Substitutions in a minibinder against ribosomal RNA large subunit methyltransferase H

The target is ribosomal RNA large subunit methyltransferase H from a Pseudomonadota bacterium. Its sequence is: MKISILSPWKQAADIREREEDYLKRLRRYASVTLEEIKGAKGEEKEAVRKEGEFLLAKFRRGSYIVALTESGKNYDSRQFSQWLEGMGINGRSDITFVIGGAAGLSRDLLEKADGRLSLSAMTFPHQMARLVLVEQIYRAFTLIKGEPYHK

The site spans several helices and loops and mixes nonpolar with charged side chains. The starting binder has 87 residues: GSRELLMEARTKDKTYRAYLEVDDDGKVYLTFYAFNNNRRKVFFRLLIDPKDERELDEEDAERYRDLFELFVRFYGGGVKVEVRVVR

In silico complex, binder last:
Amino acid sequence: MKISILSPWKQAADIREREEDYLKRLRRYASVTLEEIKGAKGEEKEAVRKEGEFLLAKFRRGSYIVALTESGKNYDSRQFSQWLEGMGINGRSDITFVIGGAAGLSRDLLEKADGRLSLSAMTFPHQMARLVLVEQIYRAFTLIKGEPYHK
Amino acid sequence: GSRELLMEARTKDKTYRAYLEVDDDGKVYLTFYAFNNNRRKVFFRLLIDPKDERELDEEDAERYRDLFELFVRFYGGGVKVEVRVVR
């Protein structure tokens, strides 16, 4: 299984090291990458639109695109692991998670995404959302494989 | 419902706390609060499956420390503070 996480730049250095620890542990389960995307400058609406165009052009063909948004499906850890396992069983072995900046994701991107995920009922800063997502993916694989969750 | 304090941090103006909370339906949450004077505001609530074979304990609170530190940093005005894990 191949999982890509596209996130706005920039994360705090000490938290980024924690994210890398999760990514290292994930290597035994899947090919998981985290890529930082610089946001477009200018007026908020135009910056969000340009960012959406860039992201849509960046997605790999055949990847299942999951947008992180408040209106998305909110899973507990077991439900999320079941969803992720189901994706693999159904042959959707390439998944891209997309995190928006402070102004969110563009309408065009949200309409073209294959799924929508919510990590909490409340809006996160993207720095929190990306750490939570990486941690939850790691936990999901430990549940799928029946292995202990290690720090 | 029930509530257990896991972590606390203080800034000049506010006290921040992380709780493990069980609601009336038995769902388990990791919840972050900010307290100033007589008011609190919930900033973060993450649904946790309580039937996970691993019990939420002091070790689990350390797992979520990075998230809590980030929460305090972004909502507490950018000042890095020491997070105290409650036993």
């Amino acid at each position: 299984m191949k999982i890509s996480i596209l996130s706005p730049w920039k994360q705090a250095a000490d938290i980024r090291e924690r994210e890398e620890d999760y990514l290292k542990r994930l290597r035994r389960y899947a090919s998981v990458t985290l890529e930082e995307i610089k946001g477009a400058k200018g007026e908020e609406k135009e910056a969000v639109r340009k960012e959406g165009e860039f992201l849509l052009a960046k997605f790999r063909r055949g990847s299942y695109i999951v947008a992180l948004t408040e209106s998305g499906k909110n899973y507990d850890s077991r439900q999320f692991s079941q969803w992720l396992e189901g994706m693999g069983i159904n042959g959707r072995s390439d998944i891209t998670f997309v995190i928006g900046g402070a102004a969110g994701l563009s309408r065009d991107l949200l309409e073209k995404a294959d799924g929508r995920l919510s990590l909490s009922a409340m809006t996160f800063p993207h720095q929190m959302a990306r750490l939570v997502l990486v941690e939850q993916i790691y936990r999901a694989f430990t549940l799928i494989k029946g292995e202990p969750y290690h720090k | 419902g029930s509530r257990e304090l896991l972590m606390e941090a203080r800034t000049k103006d506010k006290t921040y706390r992380a709780y493990l909370e069980v609601d009336d339906d038995g769902k388990v949450y990791l919840t972050f609060y900010a307290f100033n004077n007589n008011r609190r505001k919930v900033f973060f609530r993450l649904l946790i499956d309580p039937k996970d074979e691993r019990e939420l304990d002091e070790e689990d609170a350390e797992r979520y420390r990075d998230l809590f530190e980030l929460f305090v940093r972004f909502y507490g005005g950018g000042v890095k503070v020491e997070v105290r894990v409650v036993r």

All structures and effects described here come from computational prediction, and no binding has been measured. Each variant is compared with the template, the best design so far, from which it is made. Target residues are labelled as such, and all others belong to the binder.

1. Y64→S, L67→I and Y75→K alter binder helix 2, where Y64 grazes target E135, L67 rests on target L131 and V132, and Y75 lies against target P125. With these substitutions, the binder is predicted to bind much less strongly. The variant cannot be placed reliably, so its contacts are unknown. Poorer nonpolar packing is a plausible cause, but no single substitution can be blamed. The starting design remains the template.

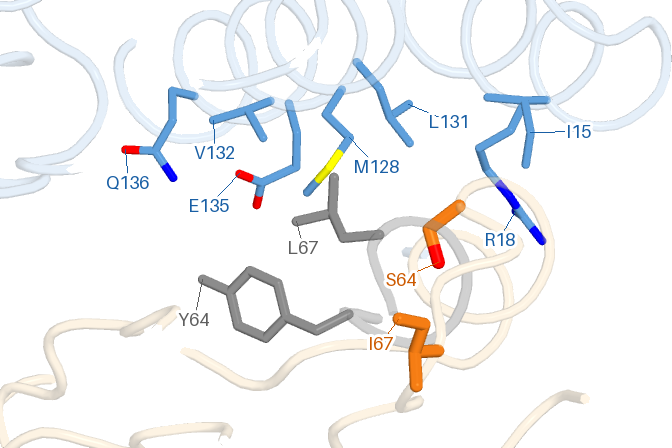
L67→I and Y64→S, overlaid on the template's pose near target L131, V132 and E135, with old side chains gray, new ones orange and target residues blue. Here and below, any dashes link polar atoms that lie close in one sampled model; the text follows the consensus of the predictions, so the two can differ.

2. R54→K in helix 1 and E58→V in helix 2 replace residues without persistent target contacts, while R63→D replaces one that pairs with target E135 and touches target Y149. Predicted binding is tentatively unchanged. D63 still touches target Y149 and forms a salt bridge with target R139, while K54 and V58 stay unengaged. Having both charges nearby may let the site accommodate the reversal. The template is kept.

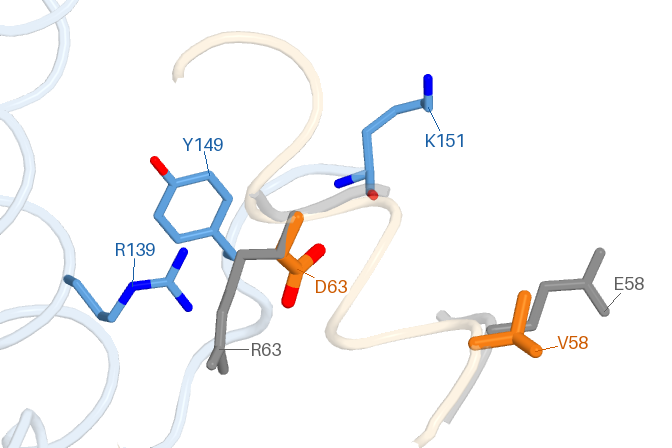
R63→D and E58→V with target R139, Y149 and K151, the template overlaid on the variant's pose.

3. F43→M, R54→A and E59→R come together. F43, in strand 4, brushes target M122, R54 has no regular partner, and E59, in helix 2, lies against target K151. The computed binding call is no appreciable change. M43 and R59 only skim target T123 and Y149, respectively, and A54 stays unengaged, suggesting that these side chains contribute little in this pose. None is carried forward.

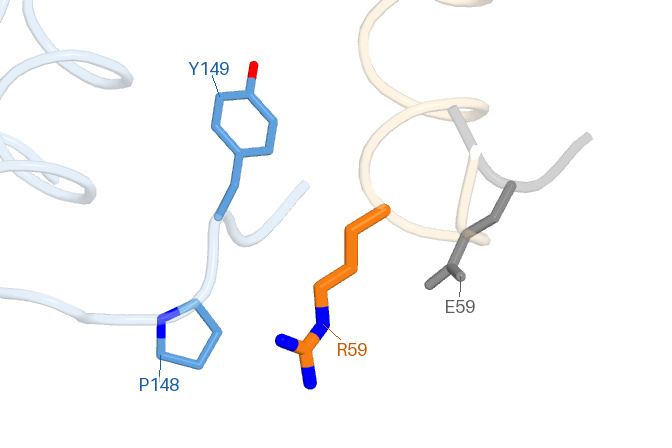
E59→R with target P148 and Y149, the template overlaid on the variant's pose.

4. R45→K and L47→K in strand 4 accompany L70→S in helix 2. R45 makes a backbone hydrogen bond to target S120, L47 rests on target D76, and L70 on target M128. The variant is expected to be better able to bind. K45 keeps the backbone bond and meets target M122. K47 hydrogen-bonds to the backbone of target N74 while staying against target D76, and S70 hydrogen-bonds to target R18. Lysine probably suits an acidic neighbor better than leucine does, although the individual effects cannot be separated. This variant becomes the template.

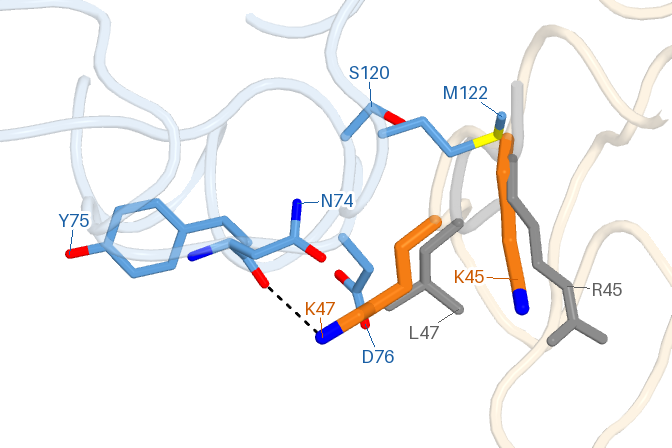
L47→K and R45→K with target N74, D76, S120 and M122.

5. F43→V shrinks a strand residue in marginal contact with target M122, and G76→S alters a helix 2 position with no lasting contact. The predicted affinity is greatly improved. V43 only grazes target M122 and F124, and S76 finds no partner, although Y75 gains packing against target P125. These contacts do not explain so large an effect, but valine's preference for β-strands may steady the segment facing the target. Both substitutions enter the template.

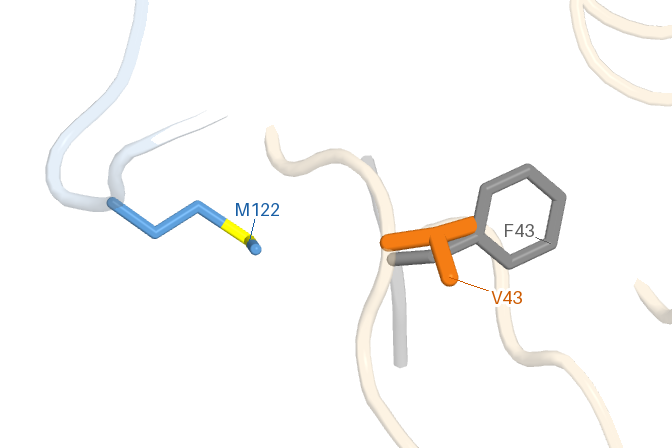
F43→V beside target M122.

6. V43→F restores phenylalanine where valine skims target M122 and F124. E59→L replaces a glutamate that now pairs with target R139, touches target P148 and Y149, and hydrogen-bonds to the latter's backbone. The pair is modelled as strongly unfavorable for binding. F43 just reaches target F124, L59 has no stable contact, and salt bridges from D60 to target R139 and from R63 to target E135 disappear. The disrupted polar network, the loss of valine, or both may be responsible. The template stands.

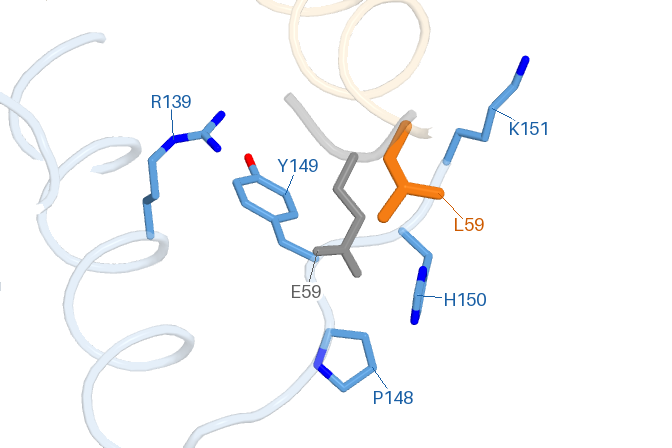
E59→L with target R139, P148 and Y149.

7. K47→Q changes a residue lying loosely along target N74 to S77 and Q79, and I48→V shortens a loop residue that brushes target D76. Edited in this way, the binder is predicted to bind less strongly. Both new residues keep similarly light contacts, which offer little explanation. Removing a positive charge near target D76 may matter. Neither substitution is retained.

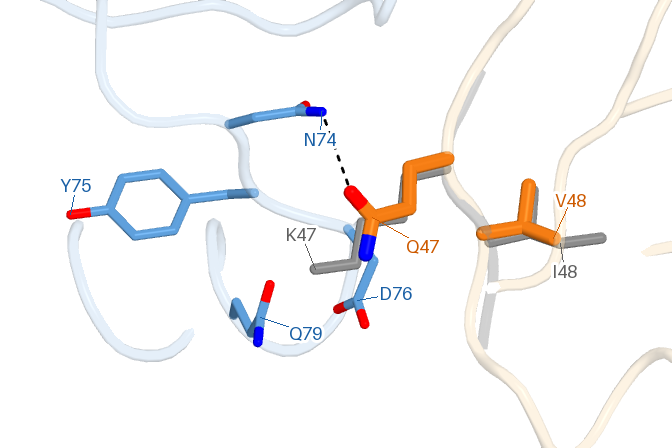
K47→Q and I48→V with target N74, Y75, D76 and Q79.

8. E62→Y and E69→L remove helix 2 carboxylates that form, respectively, a hydrogen bond to target H150 and a salt bridge with target R18. Binding after these substitutions is tentatively predicted to be much reduced. Y62 has no consistent partner, and L69 scarcely reaches target R18. Uncharged, largely hydrophobic side chains probably cannot replace the acids at these polar contacts. The template is unchanged.

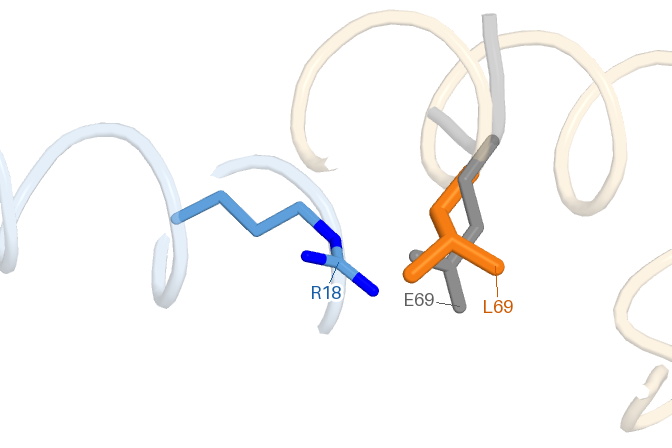
E69→L beside target R18.

9. S70→Q lengthens the residue hydrogen-bonded to target R18, and F74→H replaces a helix 2 ring seated on target I15, P125, Q127 and M128. The computed binding call is a large loss. The binder shifts on the target, with Q70 against target L131 and H74 only glancing off target P125. The smaller, more polar imidazole probably covers this mostly nonpolar patch poorly, and the lost serine hydrogen bond may add to the cost. The variant is set aside.

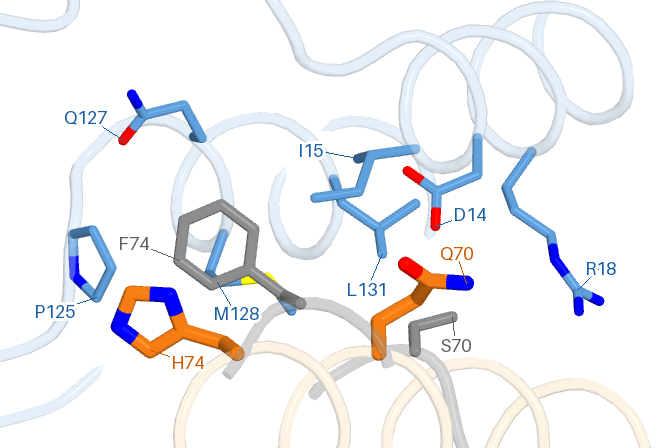
F74→H and S70→Q with target I15, R18, P125, Q127, M128 and L131.

10. K45→M alters the residue that touches target M122 and bonds through the backbone to target S120, while F74→L removes the ring from target I15, P125, Q127 and M128. The variant is expected to be far less able to bind. M45 preserves the lysine's contacts, but L74 no longer reaches target P125. Elsewhere, F71 leaves target F124 and E59 loses its salt bridge with target R139. Reduced aromatic packing is a likely contributor, though the lost charge at position 45 may also count. The template is kept.

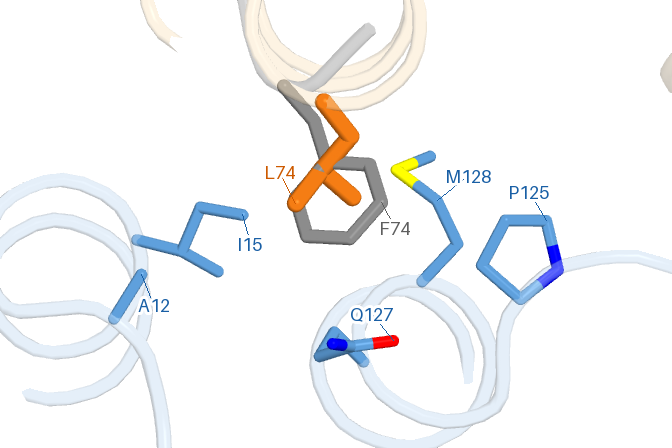
F74→L with target I15, P125, Q127 and M128.

11. K47→R enlarges the basic residue lying loosely around target D76, and F74→W enlarges the ring on target I15, P125, Q127 and M128. The predicted affinity is compromised. R47 lies along target N74, Y75 and D76 and hydrogen-bonds to the backbone of target N74. However, W74 loses target I15, and binder Y75 loses target P125. The indole may be too bulky to sit well beside its aromatic neighbor. Neither substitution is carried forward.

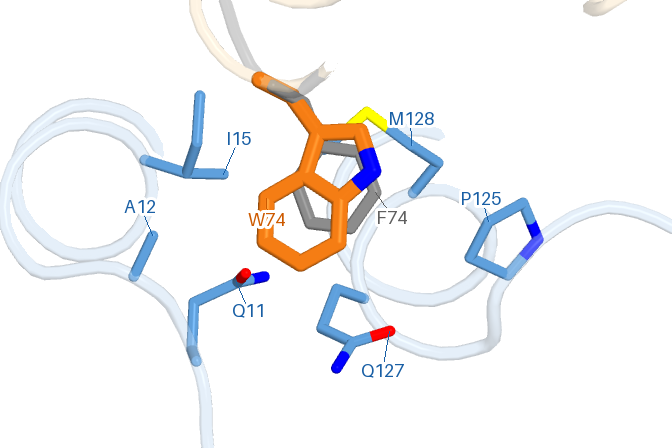
F74→W with target I15, P125, Q127 and M128.

12. F44→Y, K47→R and S70→N are combined. F44, in strand 4, sits against target F124 and V132, K47 skims the stretch around target D76, and S70 hydrogen-bonds to target R18. The combination is modelled as strongly unfavorable for binding. No dependable pose emerges. A hydroxyl placed among nonpolar residues could be costly at position 44, but the other substitutions may share responsibility. The template stands.

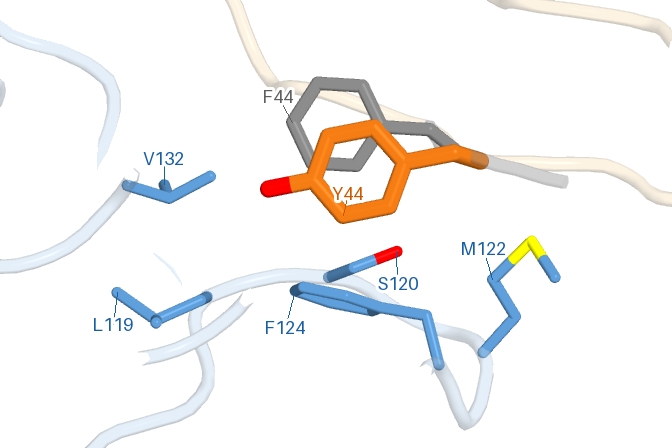
F44→Y, overlaid on the template's pose near target M122, F124 and V132.

13. D49→F replaces a loop residue paired with target R78, and F71→W expands a helix 2 ring nestled against target F124, M128 and V132. With these changes, the binder is predicted to bind much less strongly. F49 spreads over target S77, R78, R139 and L143 but cannot form a salt bridge. W71 keeps only target M128, and E59 parts from target R139 and Y149. The added loop packing apparently fails to offset the lost charge pairing and poorer ring fit. The template is unchanged.

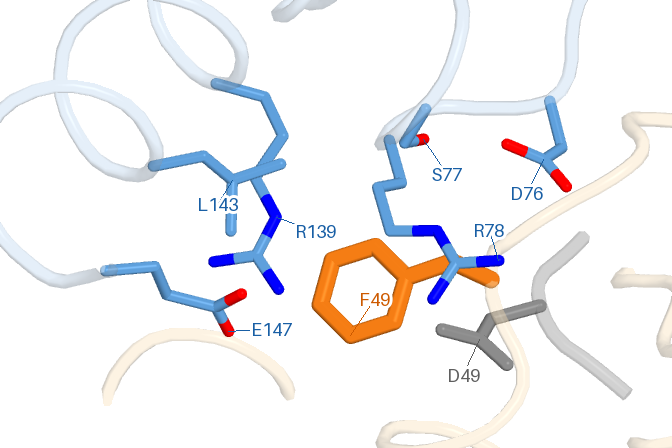
D49→F with target S77, R78, R139 and L143.

14. V43→I extends the strand residue that grazes target M122 and F124, and D60→Q neutralizes a helix 2 residue paired with target R139. Predicted binding is tentatively improved. I43 remains peripheral, whereas Q60 lies against target R139 and hydrogen-bonds to both target E135 and R139. An amide can donate and accept hydrogen bonds, which may suit these oppositely charged neighbors, although its effect is not isolated. L46 also meets target Q136, and K47 gains a backbone-to-backbone bond with target S77, while E59 releases target R139 and Y149. Both substitutions enter the template.

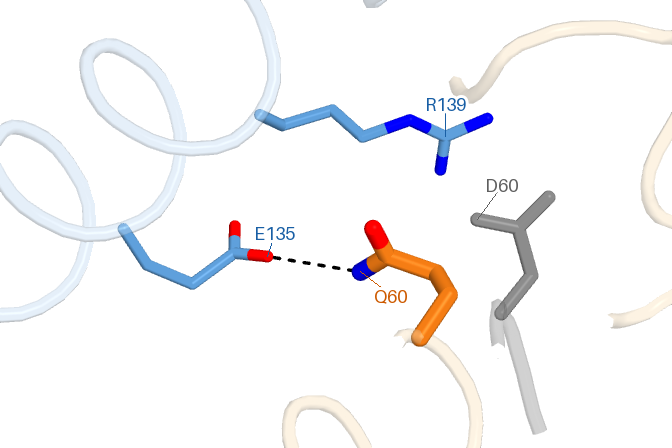
D60→Q with target E135 and R139.

15. E69→K reverses the charge paired with target R18, and F71→Y adds a hydroxyl to the ring on target F124, M128 and V132. The computed binding call is a large loss. The placement is too uncertain to assign contacts. Repulsion from target R18 and burial of a polar group are both plausible causes. The variant is set aside.

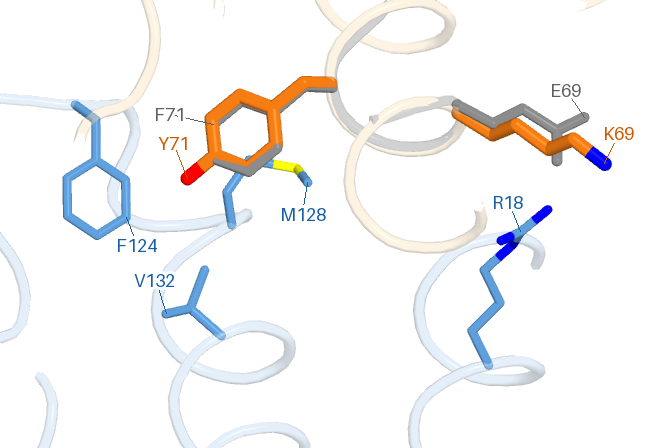
F71→Y and E69→K, overlaid on the template's pose near target R18, F124, M128 and V132.

16. K47→Q, R63→Y and Y75→F come together. K47 touches target D76 and bonds to the backbone of target N74 and S77. R63 pairs with target E135 and lies against target Y22 and Y138, near the like charge of target R25, while Y75 rests on target P125. The variant is expected to be far less able to bind. Q47 keeps only target D76, Y63 moves to target R139 and Y149, and Q60 loses its bond to target E135. Because F75 still meets target P125, the lost polar contacts seem the likelier cause. The template is kept.

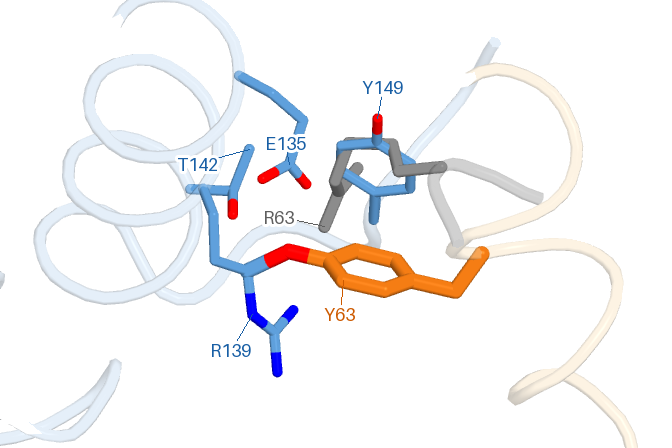
R63→Y with target E135, R139 and Y149, the template overlaid on the variant's pose.

17. K45→H changes the strand residue contacting target S120 and M122, and F74→Q replaces the ring on target P125, Q127 and M128. The predicted affinity is severely compromised. H45 reproduces the lysine's contacts, but Q74 touches only target M128. A flexible polar chain is probably a poor stand-in for the flat phenyl ring, though an effect of H45 cannot be excluded. Neither substitution is retained.

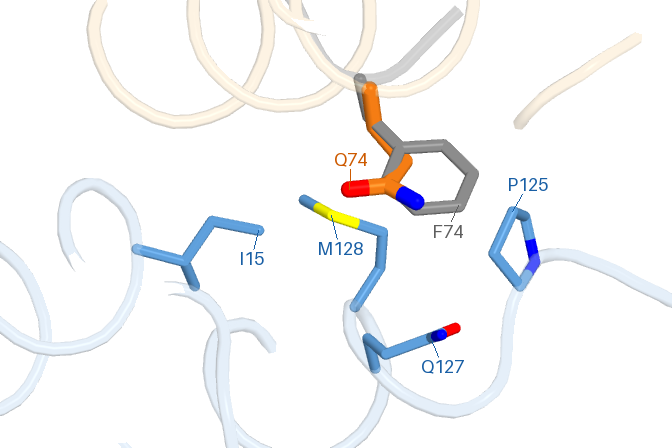
F74→Q with target I15, P125, Q127 and M128.

The best design overall is variant 14, which is predicted to bind far better than the start. It carries F43→I, R45→K, L47→K, D60→Q, L70→S and G76→S, and its sequence is: GSRELLMEARTKDKTYRAYLEVDDDGKVYLTFYAFNNNRRKVIFKLKIDPKDERELDEEQAERYRDLFESFVRFYSGGVKVEVRVVR

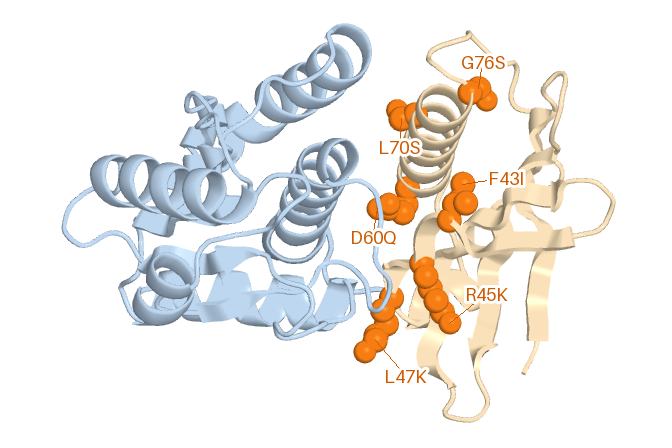
The final complex, with the target pale blue, the binder pale orange and side chains that differ from the start shown as orange spheres.

The predictions favor a nonpolar center built from strand 4 and helix 2. F44, L67 and F71 together cover target F124, M128, L131 and V132, while F74 and Y75 meet target P125. Phenylalanine appears best suited to position 74, since variants with histidine, leucine, tryptophan or glutamine there all fare worse. Every variant combines substitutions, however, so preferences at single positions remain inferences.

Around this center, the predictions favor matched polar groups: lysine at 47 beside target D76, an acid at 49 for target R78 and R139, glutamine at 60 for target E135 and R139, and arginine at 63 for target E135. Acids at 66 and 69 and a serine at 70 engage target R18. In the strand, they favor a β-branched residue at 43 and a preserved backbone bond from 45 to target S120. They argue against adding hydroxyls to F44 or F71, enlarging F71 or F74, and removing the acids that face target R18 and R78.